Engineer: The target, a histidine phosphatase family protein from an unclassified Butyrivibrio, is: MRLIFVRHGEPDYANDCLTENGKKQAINVAMRLKDEDISAIFSSPMGRARETASYTAKSHNLEIQNLDFMHEIDWGNKDKNIALFAHGGSGSIMFSHVLSLPFPFALTSMPYGVCSISIIDFTAQNGEMIIPRLELFNDMDHIESYKRETLHFEK

The starting 69-residue minibinder is: SVTAEKLLSVLSEIVSEEEAEKIKDLIKKFVEKGIGKVALFAIKEMKKHAGKYSFKIIYESLELLYNNY

A model of the two together, with the target as the first chain:
């Protein structure tokens, strides 16, 4: 299994959707992911996450499946590539869980930007343990407003 | 649905009762926002290393999680 994680675009929290800039970011994500072999798209049920996912869903001709949280992911579906659209901080829980990292330090030491793309590849061999591999983390080259500065989550 | 009582119960396994009381309002905010499950999984991840995190680290981790969700 290959998991593509996307943090939702710039939010309009009052309306639970994307700003105009957030929509541009989400379109850029869809363009960046156009040639990825994605078989399923999952999103947080929040409108800002679903809207971010909608452009990638359209380009891949896939439906968006709601995922209340990542404990619902079928990790046994090792032959599929999935995209998950979610939030700052919540991805840190996932990275902590699947990579066996201390959660407080995944939050503080591994921040990721709005509409960033991160990829975990789950390799299984002949009845052996599945070995997660962080292939890509916080890729923002597709985001025009991205600056190469030290990132942090907002307090 | 995950309740504030459930979250405080699990949290009391990794902080003192006095410390849990200091976090209580933040825990209620998670529930009010409809993301009590997010807090629960974060507390469970921190519980894997029970006794290794100061109260400040636990509080700030939950605060960062809440503010960036």
């Amino acid at each position: 299994m290959r998991l593509i994680f996307v943090r939702h675009g710039e939010p309009d929290y009052a309306n639970d959707c994307l700003t105009e800039n957030g929509k541009k970011q989400a379109i850029n994500v869809a363009m960046r992911l156009k040639d990825e072999d994605i078989s399923a798209i999952f999103s947080s049920p929040m409108g800002r996450a679903r809207e971010t996912a909608s452009y990638t869903a359209k380009s891949h001709n896939l439906e968006i499946q709601n995922l209340d949280f990542m404990h619902e992911i079928d990790w046994g579906n090792k032959d599929k590539n999935i995209a998950l659209f979610a939030h700052g901080g919540s991805g840190s829980i996932m990275f902590s869980h699947v990579l066996s990292l201390p959660f407080p330090f995944a939050l503080t030491s591994m921040p990721y930007g709005v509409c960033s793309i991160s990829i975990i590849d789950f390799t299984a061999q002949n009845g052996e343990m599945i070995i997660p591999r962080l292939e890509l983390f916080n890729d923002m080259d597709h985001i025009e407003s991205y600056k190469r500065e030290t990132l942090h989550f907002e307090k | 649905s995950v309740t504030a009582e459930k979250l405080l119960s699990v949290l009391s396994e990794i902080v003192s009762e006095e410390e849990a009381e200091k976090i209580k309002d933040l825990i209620k905010k998670f529930v009010e926002k409809g993301i009590g499950k997010v807090a629960l999984f974060a507390i469970k991840e921190m519980k894997k290393h029970a006794g290794k995190y100061s109260f400040k680290i636990i509080y700030e981790s939950l605060e960062l999680l809440y503010n960036n969700y």

Where do they meet?

Analyst: Binder helix 3 lies against target Asp68, Phe69, His71, Ile93, His97 and Phe103. Helix 4 and the tail reach target Pro104, Leu107, Arg48, the loop around Gly88, and Phe153 to Lys155. All structures and binding effects here are computed predictions, not experimental findings.

Engineer: The first round substitutes Asn68Ser in the binder. Is that an improvement?

Analyst: No, a predicted step backward. In helix 4, Asn68 hydrogen-bonds to the backbones of target Gly88 and Glu154 and packs against Phe153. Serine may be too short to bridge them, though the variant has no reliable placement.

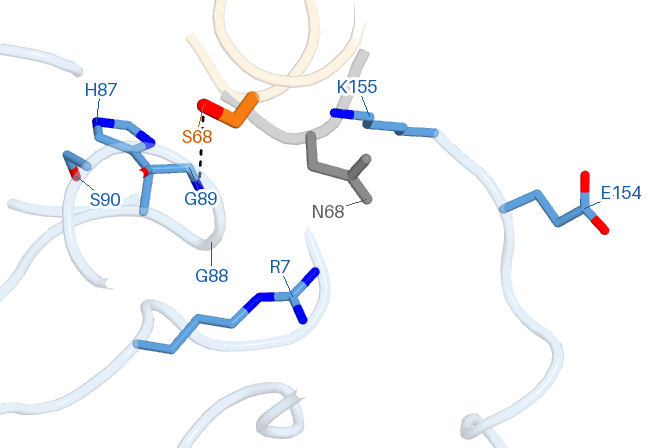
Asn68Ser near target Gly88 and Glu154, with the old side chain gray, the new one orange and target residues blue. The close-ups each come from a single predicted structure, whose polar contacts are dashed; the text follows the consensus of the predictions, so the two can differ.

Engineer: Would Phe41Met + Glu45Gln + Ser61Glu + Leu64Met bind better or worse?

Analyst: Much worse, by prediction. The substitutions remove a ring lying against target Phe69 and His71, neutralize the partner of target His97, and put a charge near target Phe103 and Leu107. With no dependable pose, the cause stays open.

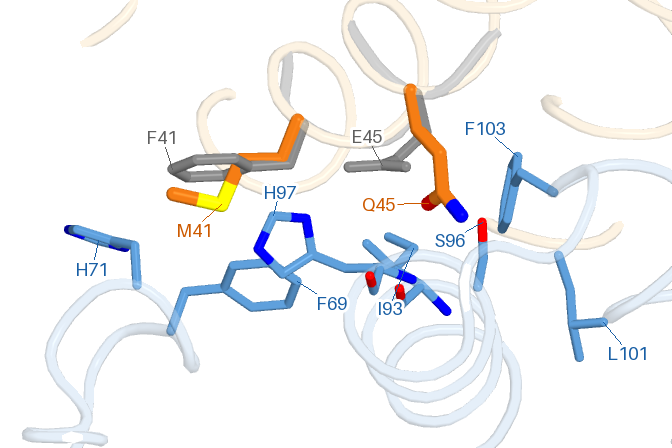
Glu45Gln and Phe41Met, laid onto the earlier design's pose, near target Phe69, His71 and His97.

Engineer: What happens to binding with Leu65Met?

Analyst: Predicted binding decreases. Leu65 in helix 4 rests on target Gly89 and Ile93. Flexible methionine may fit less snugly than branched leucine, but its contacts are uncertain.

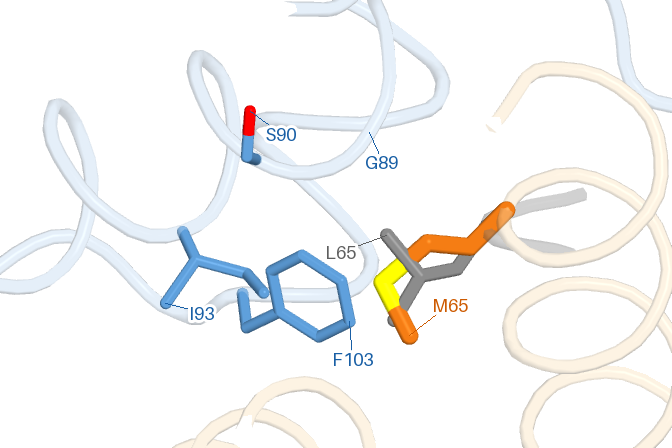
Leu65Met beside target Gly89 and Ile93.

Engineer: Consider Tyr69Asn. Does it raise, lower or preserve binding?

Analyst: It lowers it in the model. The binder's terminal tyrosine packs against target His87 and Ser90 while its backbone bonds to Arg48. Asparagine yields no trustworthy pose, perhaps because it is too short to replace the ring's contacts.

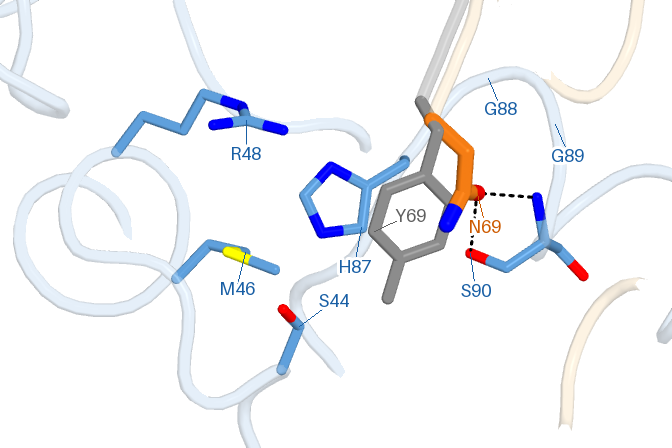
Tyr69Asn near target Arg48, His87 and Ser90.

Engineer: Does Tyr69Gln tighten or loosen the complex?

Analyst: Neither; modelled binding is about the same. Gln69 keeps the backbone bond to target Arg48 and adds hydrogen bonds with His87 and Ser90, which may offset losing the ring. The starting design remains the best design so far.

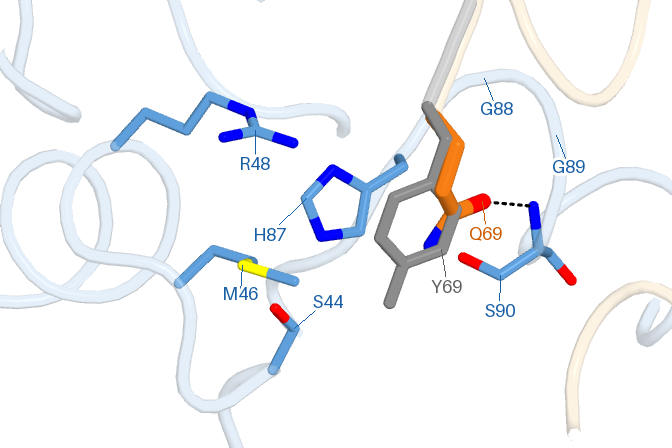
Tyr69Gln near target Arg48, His87 and Ser90.

Engineer: Is Phe41Tyr + Met46Leu + Asn67Gly + Tyr69His an improvement?

Analyst: No, it is predicted to be a step back. Glycine removes the side chain touching target Lys155 and may fray helix 4, while histidine shrinks the ring against target His87. No clear pose emerges to separate these from the helix 3 changes.

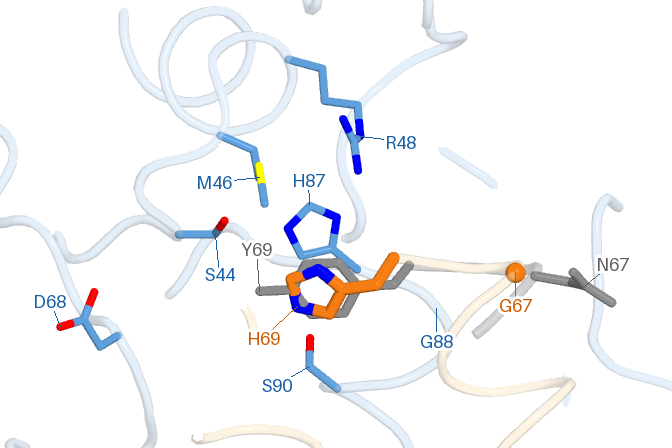
Tyr69His and Asn67Gly near target Arg48, His87 and Gly88.

Engineer: Better or worse with Lys33Arg + Met46Phe + Ile57Met + Tyr69Arg?

Analyst: Far worse in the prediction, with no settled pose. Phenylalanine might crowd target Phe103 and Pro104, where binder Met46 sits, and the new terminal arginine might repel target Arg48.

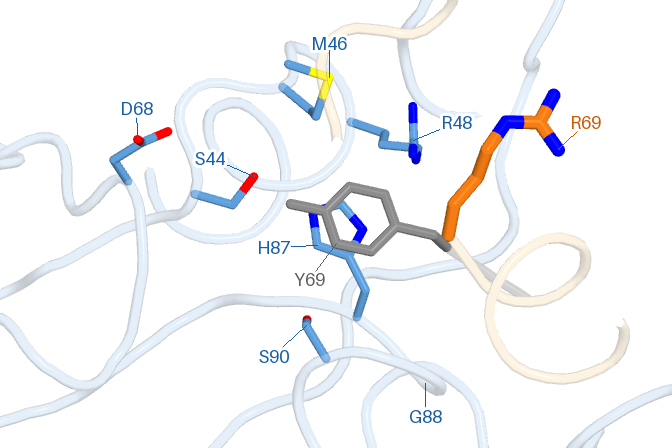
Tyr69Arg near target Arg48 and His87.

Engineer: What happens with Gly36Ala + Phe41Tyr + Met46Leu + Leu64Ile?

Analyst: Predicted binding increases, making this the best design so far. Tyr41 retains the packing on target Phe69 and His71 and adds a hydrogen bond to His71. Leu46 still covers target Phe103 and Pro104, and Ile64 target Leu107, Phe153 and Lys155. Ala36 makes no steady contact but may stabilize helix 3. Binder Glu45 gains a hydrogen bond to target Ser96, and binder Glu60 a salt bridge to target Lys155. The credit cannot be divided.

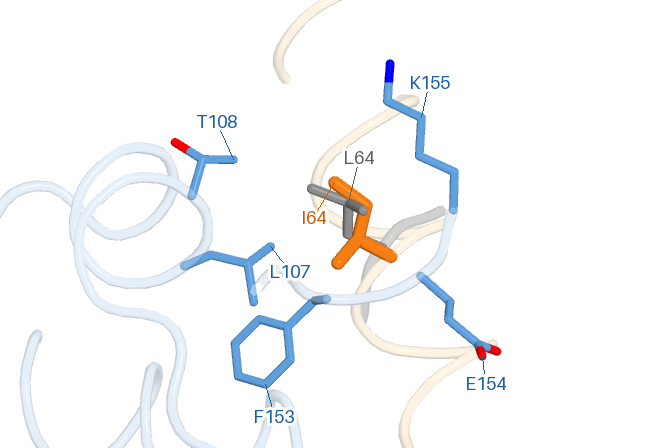
Leu64Ile against target Leu107, Phe153 and Lys155.

Engineer: From there, does Glu45Thr + Glu60Arg + Ile64Val + Tyr69Phe raise or lower binding?

Analyst: It lowers predicted binding sharply, leaving the pose unresolved. Threonine may not reach target Ser96 and His97, and arginine replaces the acid paired with target Lys155 with a like charge. Valine also offers target Leu107 less surface.

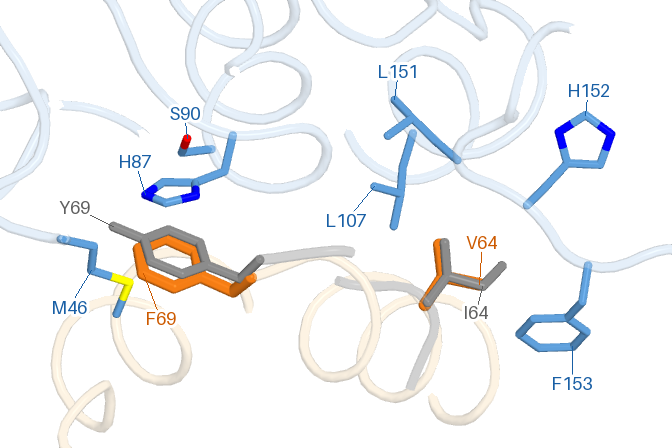
Tyr69Phe and Ile64Val near target His87, Leu107 and Phe153.

Engineer: Does Val38Thr + Ile57Thr + Tyr69Gln tighten or loosen the complex?

Analyst: It tightens the modelled complex and becomes the best design so far. The threonines keep their predecessors' contacts with target Phe69 and Pro104. Gln69 trades ring packing for backbone hydrogen bonds with target His8 and His87, keeps the one to Arg48, and bonds to Gly88. Binder Lys37 gains a salt bridge to target Glu72, and binder Lys33 no longer sits close to the like-charged target Arg48, though Tyr41 loses its hydrogen bond. Tyr69Gln alone was neutral earlier, so the gain may depend on its company.

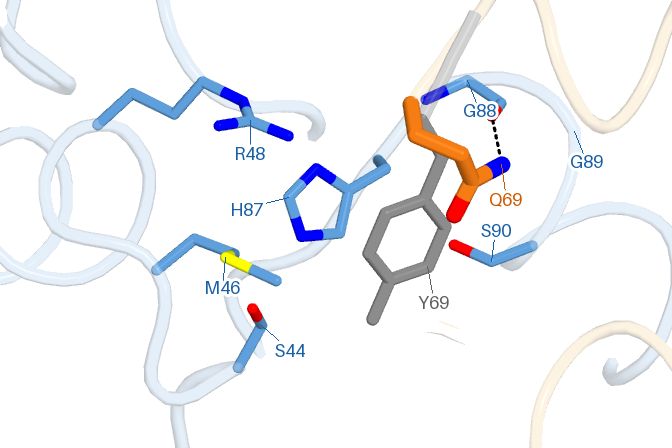
Tyr69Gln near target Arg48, His87 and Gly88.

Engineer: Does Asn67Gln + Asn68Gln + Gln69Asp improve on that?

Analyst: No, it is a large predicted setback. Gln67 loses hold of target Lys155, and Gln68 only grazes target Gly88, without the bond to Glu154. Asp69 still bonds to target Arg48 but no longer to His8 or His87. The longer amides seem to fit poorly.

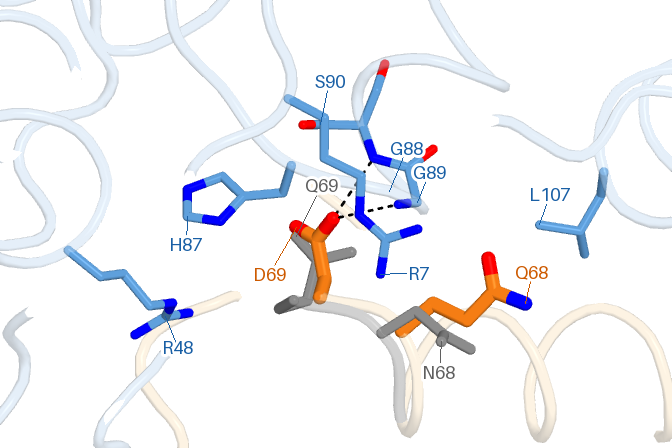
Gln69Asp and Asn68Gln near target Arg48, His87 and Gly88.

Engineer: Would Tyr41Arg + Glu45Gln + Ser61Leu bind better or worse?

Analyst: Considerably worse, the model says. Arg41 keeps target Phe69 but loses His71, and Gln45 loses the hydrogen bonds to target Ser96 and His97. Leu61 adds packing on target Pro104 and Leu107, apparently too little to compensate.

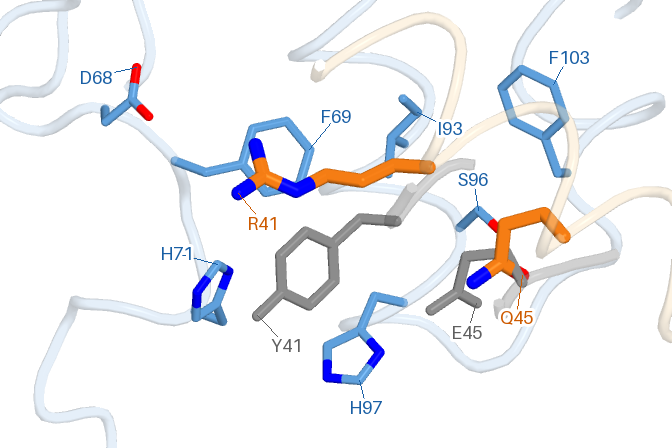
Glu45Gln and Tyr41Arg near target Phe69, His71, Ser96 and His97.

Engineer: What happens with Tyr41Ile + Tyr53Val + Asn68Leu + Gln69Thr?

Analyst: Expected binding drops steeply, and no credible pose remains. The rings against target Phe69 and Pro104 are gone, and leucine's side chain cannot hydrogen-bond to target Glu154. Any of these could contribute.

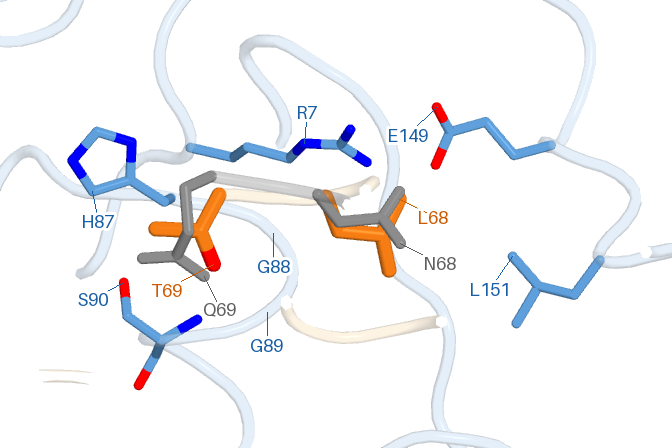
Asn68Leu and Gln69Thr near target His87, Gly88 and Ser90.

Engineer: Consider Lys37Trp. Does it raise, lower or preserve binding?

Analyst: It raises predicted binding and is carried forward. This helix 3 residue gives up its salt bridge to target Glu72 and its contact with Phe69, and now packs against Asp68 and His71. A broad ring probably buries more surface, outweighing an exposed charge pair.

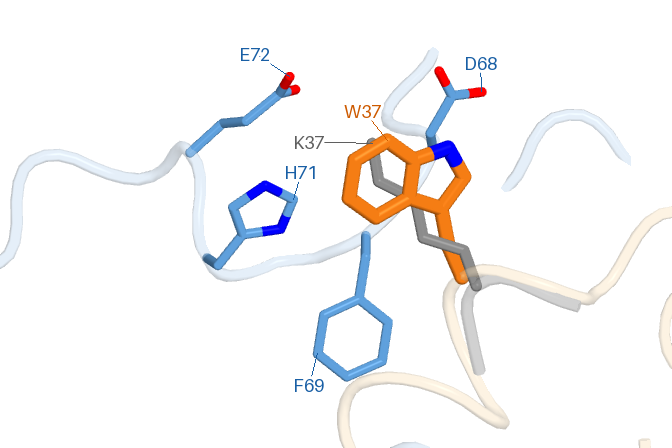
Lys37Trp near target Asp68, Phe69, His71 and Glu72.

Engineer: Does Trp37Lys + Tyr41Phe + Thr57Ile tighten or loosen the complex?

Analyst: It loosens it greatly in the model. Lys37 forms a salt bridge with target Asp68 but loses His71, consistent with tryptophan's advantage. Phe41 and Ile57 keep the same partners, so contacts reveal little about their share. The binder's tail also loses hydrogen bonds to target Lys155 and His8.

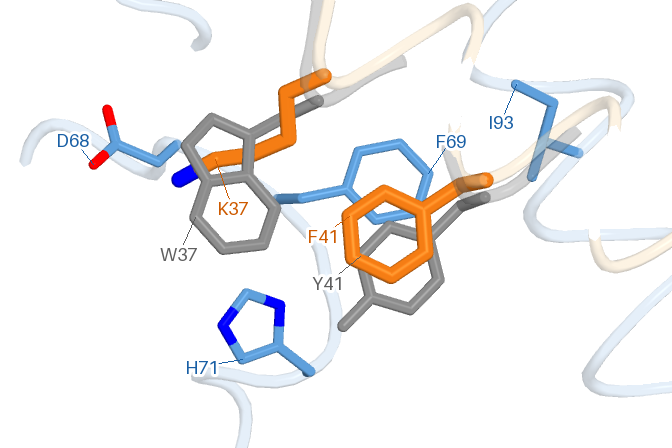
Tyr41Phe and Trp37Lys near target Asp68, Phe69 and His71.

Engineer: Is Leu46Thr + Lys48Asp + Glu60Gln + Gln69Glu an improvement?

Analyst: No, a major predicted step backward. Thr46 scarcely reaches target Phe103, Asp48 drops the hydrogen bond to target His97, and Gln60 loses the salt bridge to target Lys155. Glu69 adds bonds to target Gly89 and Ser90, evidently not enough.

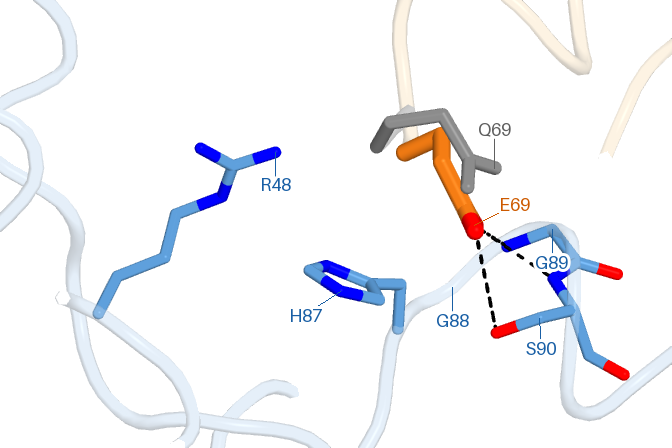
Gln69Glu near target Arg48, Gly89 and Ser90.

Engineer: Which design comes out best overall?

Analyst: The one carrying Gly36Ala + Lys37Trp + Val38Thr + Phe41Tyr + Met46Leu + Ile57Thr + Leu64Ile + Tyr69Gln. It is predicted to bind far better than the start, with a confidently modelled interface.

Its sequence is: SVTAEKLLSVLSEIVSEEEAEKIKDLIKKFVEKGIAWTALYAIKELKKHAGKYSFKTIYESLEILYNNQ

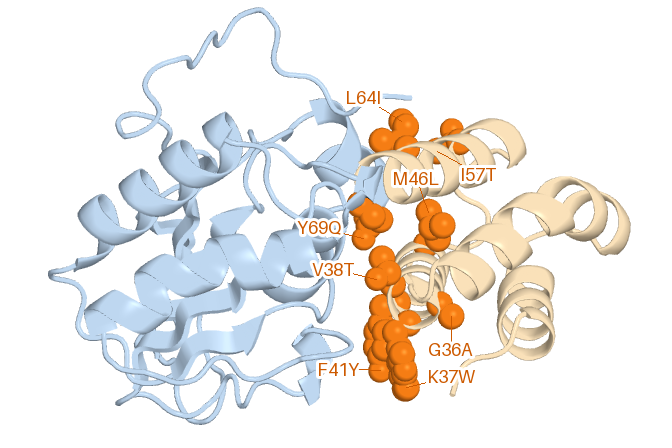
The whole final complex, target pale blue and binder pale orange, with side chains that differ from the start as orange spheres.

Engineer: So what does this target want from a binder?

Analyst: The predictions favor aromatic rings at binder positions 37 and 41, covering target Asp68, Phe69 and His71. They favor branched hydrophobic side chains at binder 46, 64 and 65, against target Phe103, Leu107 and Ile93, while threonine suffices at 38 and 57. Binder Glu45 and Lys48 supply hydrogen bonds to target His97, and binder Glu60 pairs with target Lys155. At the tail, asparagines at 67 and 68 and glutamine at 69 suit the target's exposed backbone.

The predictions disfavor replacing Asn68, Leu65 or Trp37, or shortening residue 69 to asparagine. Removing the ring at 41 or the acids at 45 and 60, or charging the side chain at 69, also looks unwise, though that evidence comes only from combined substitutions.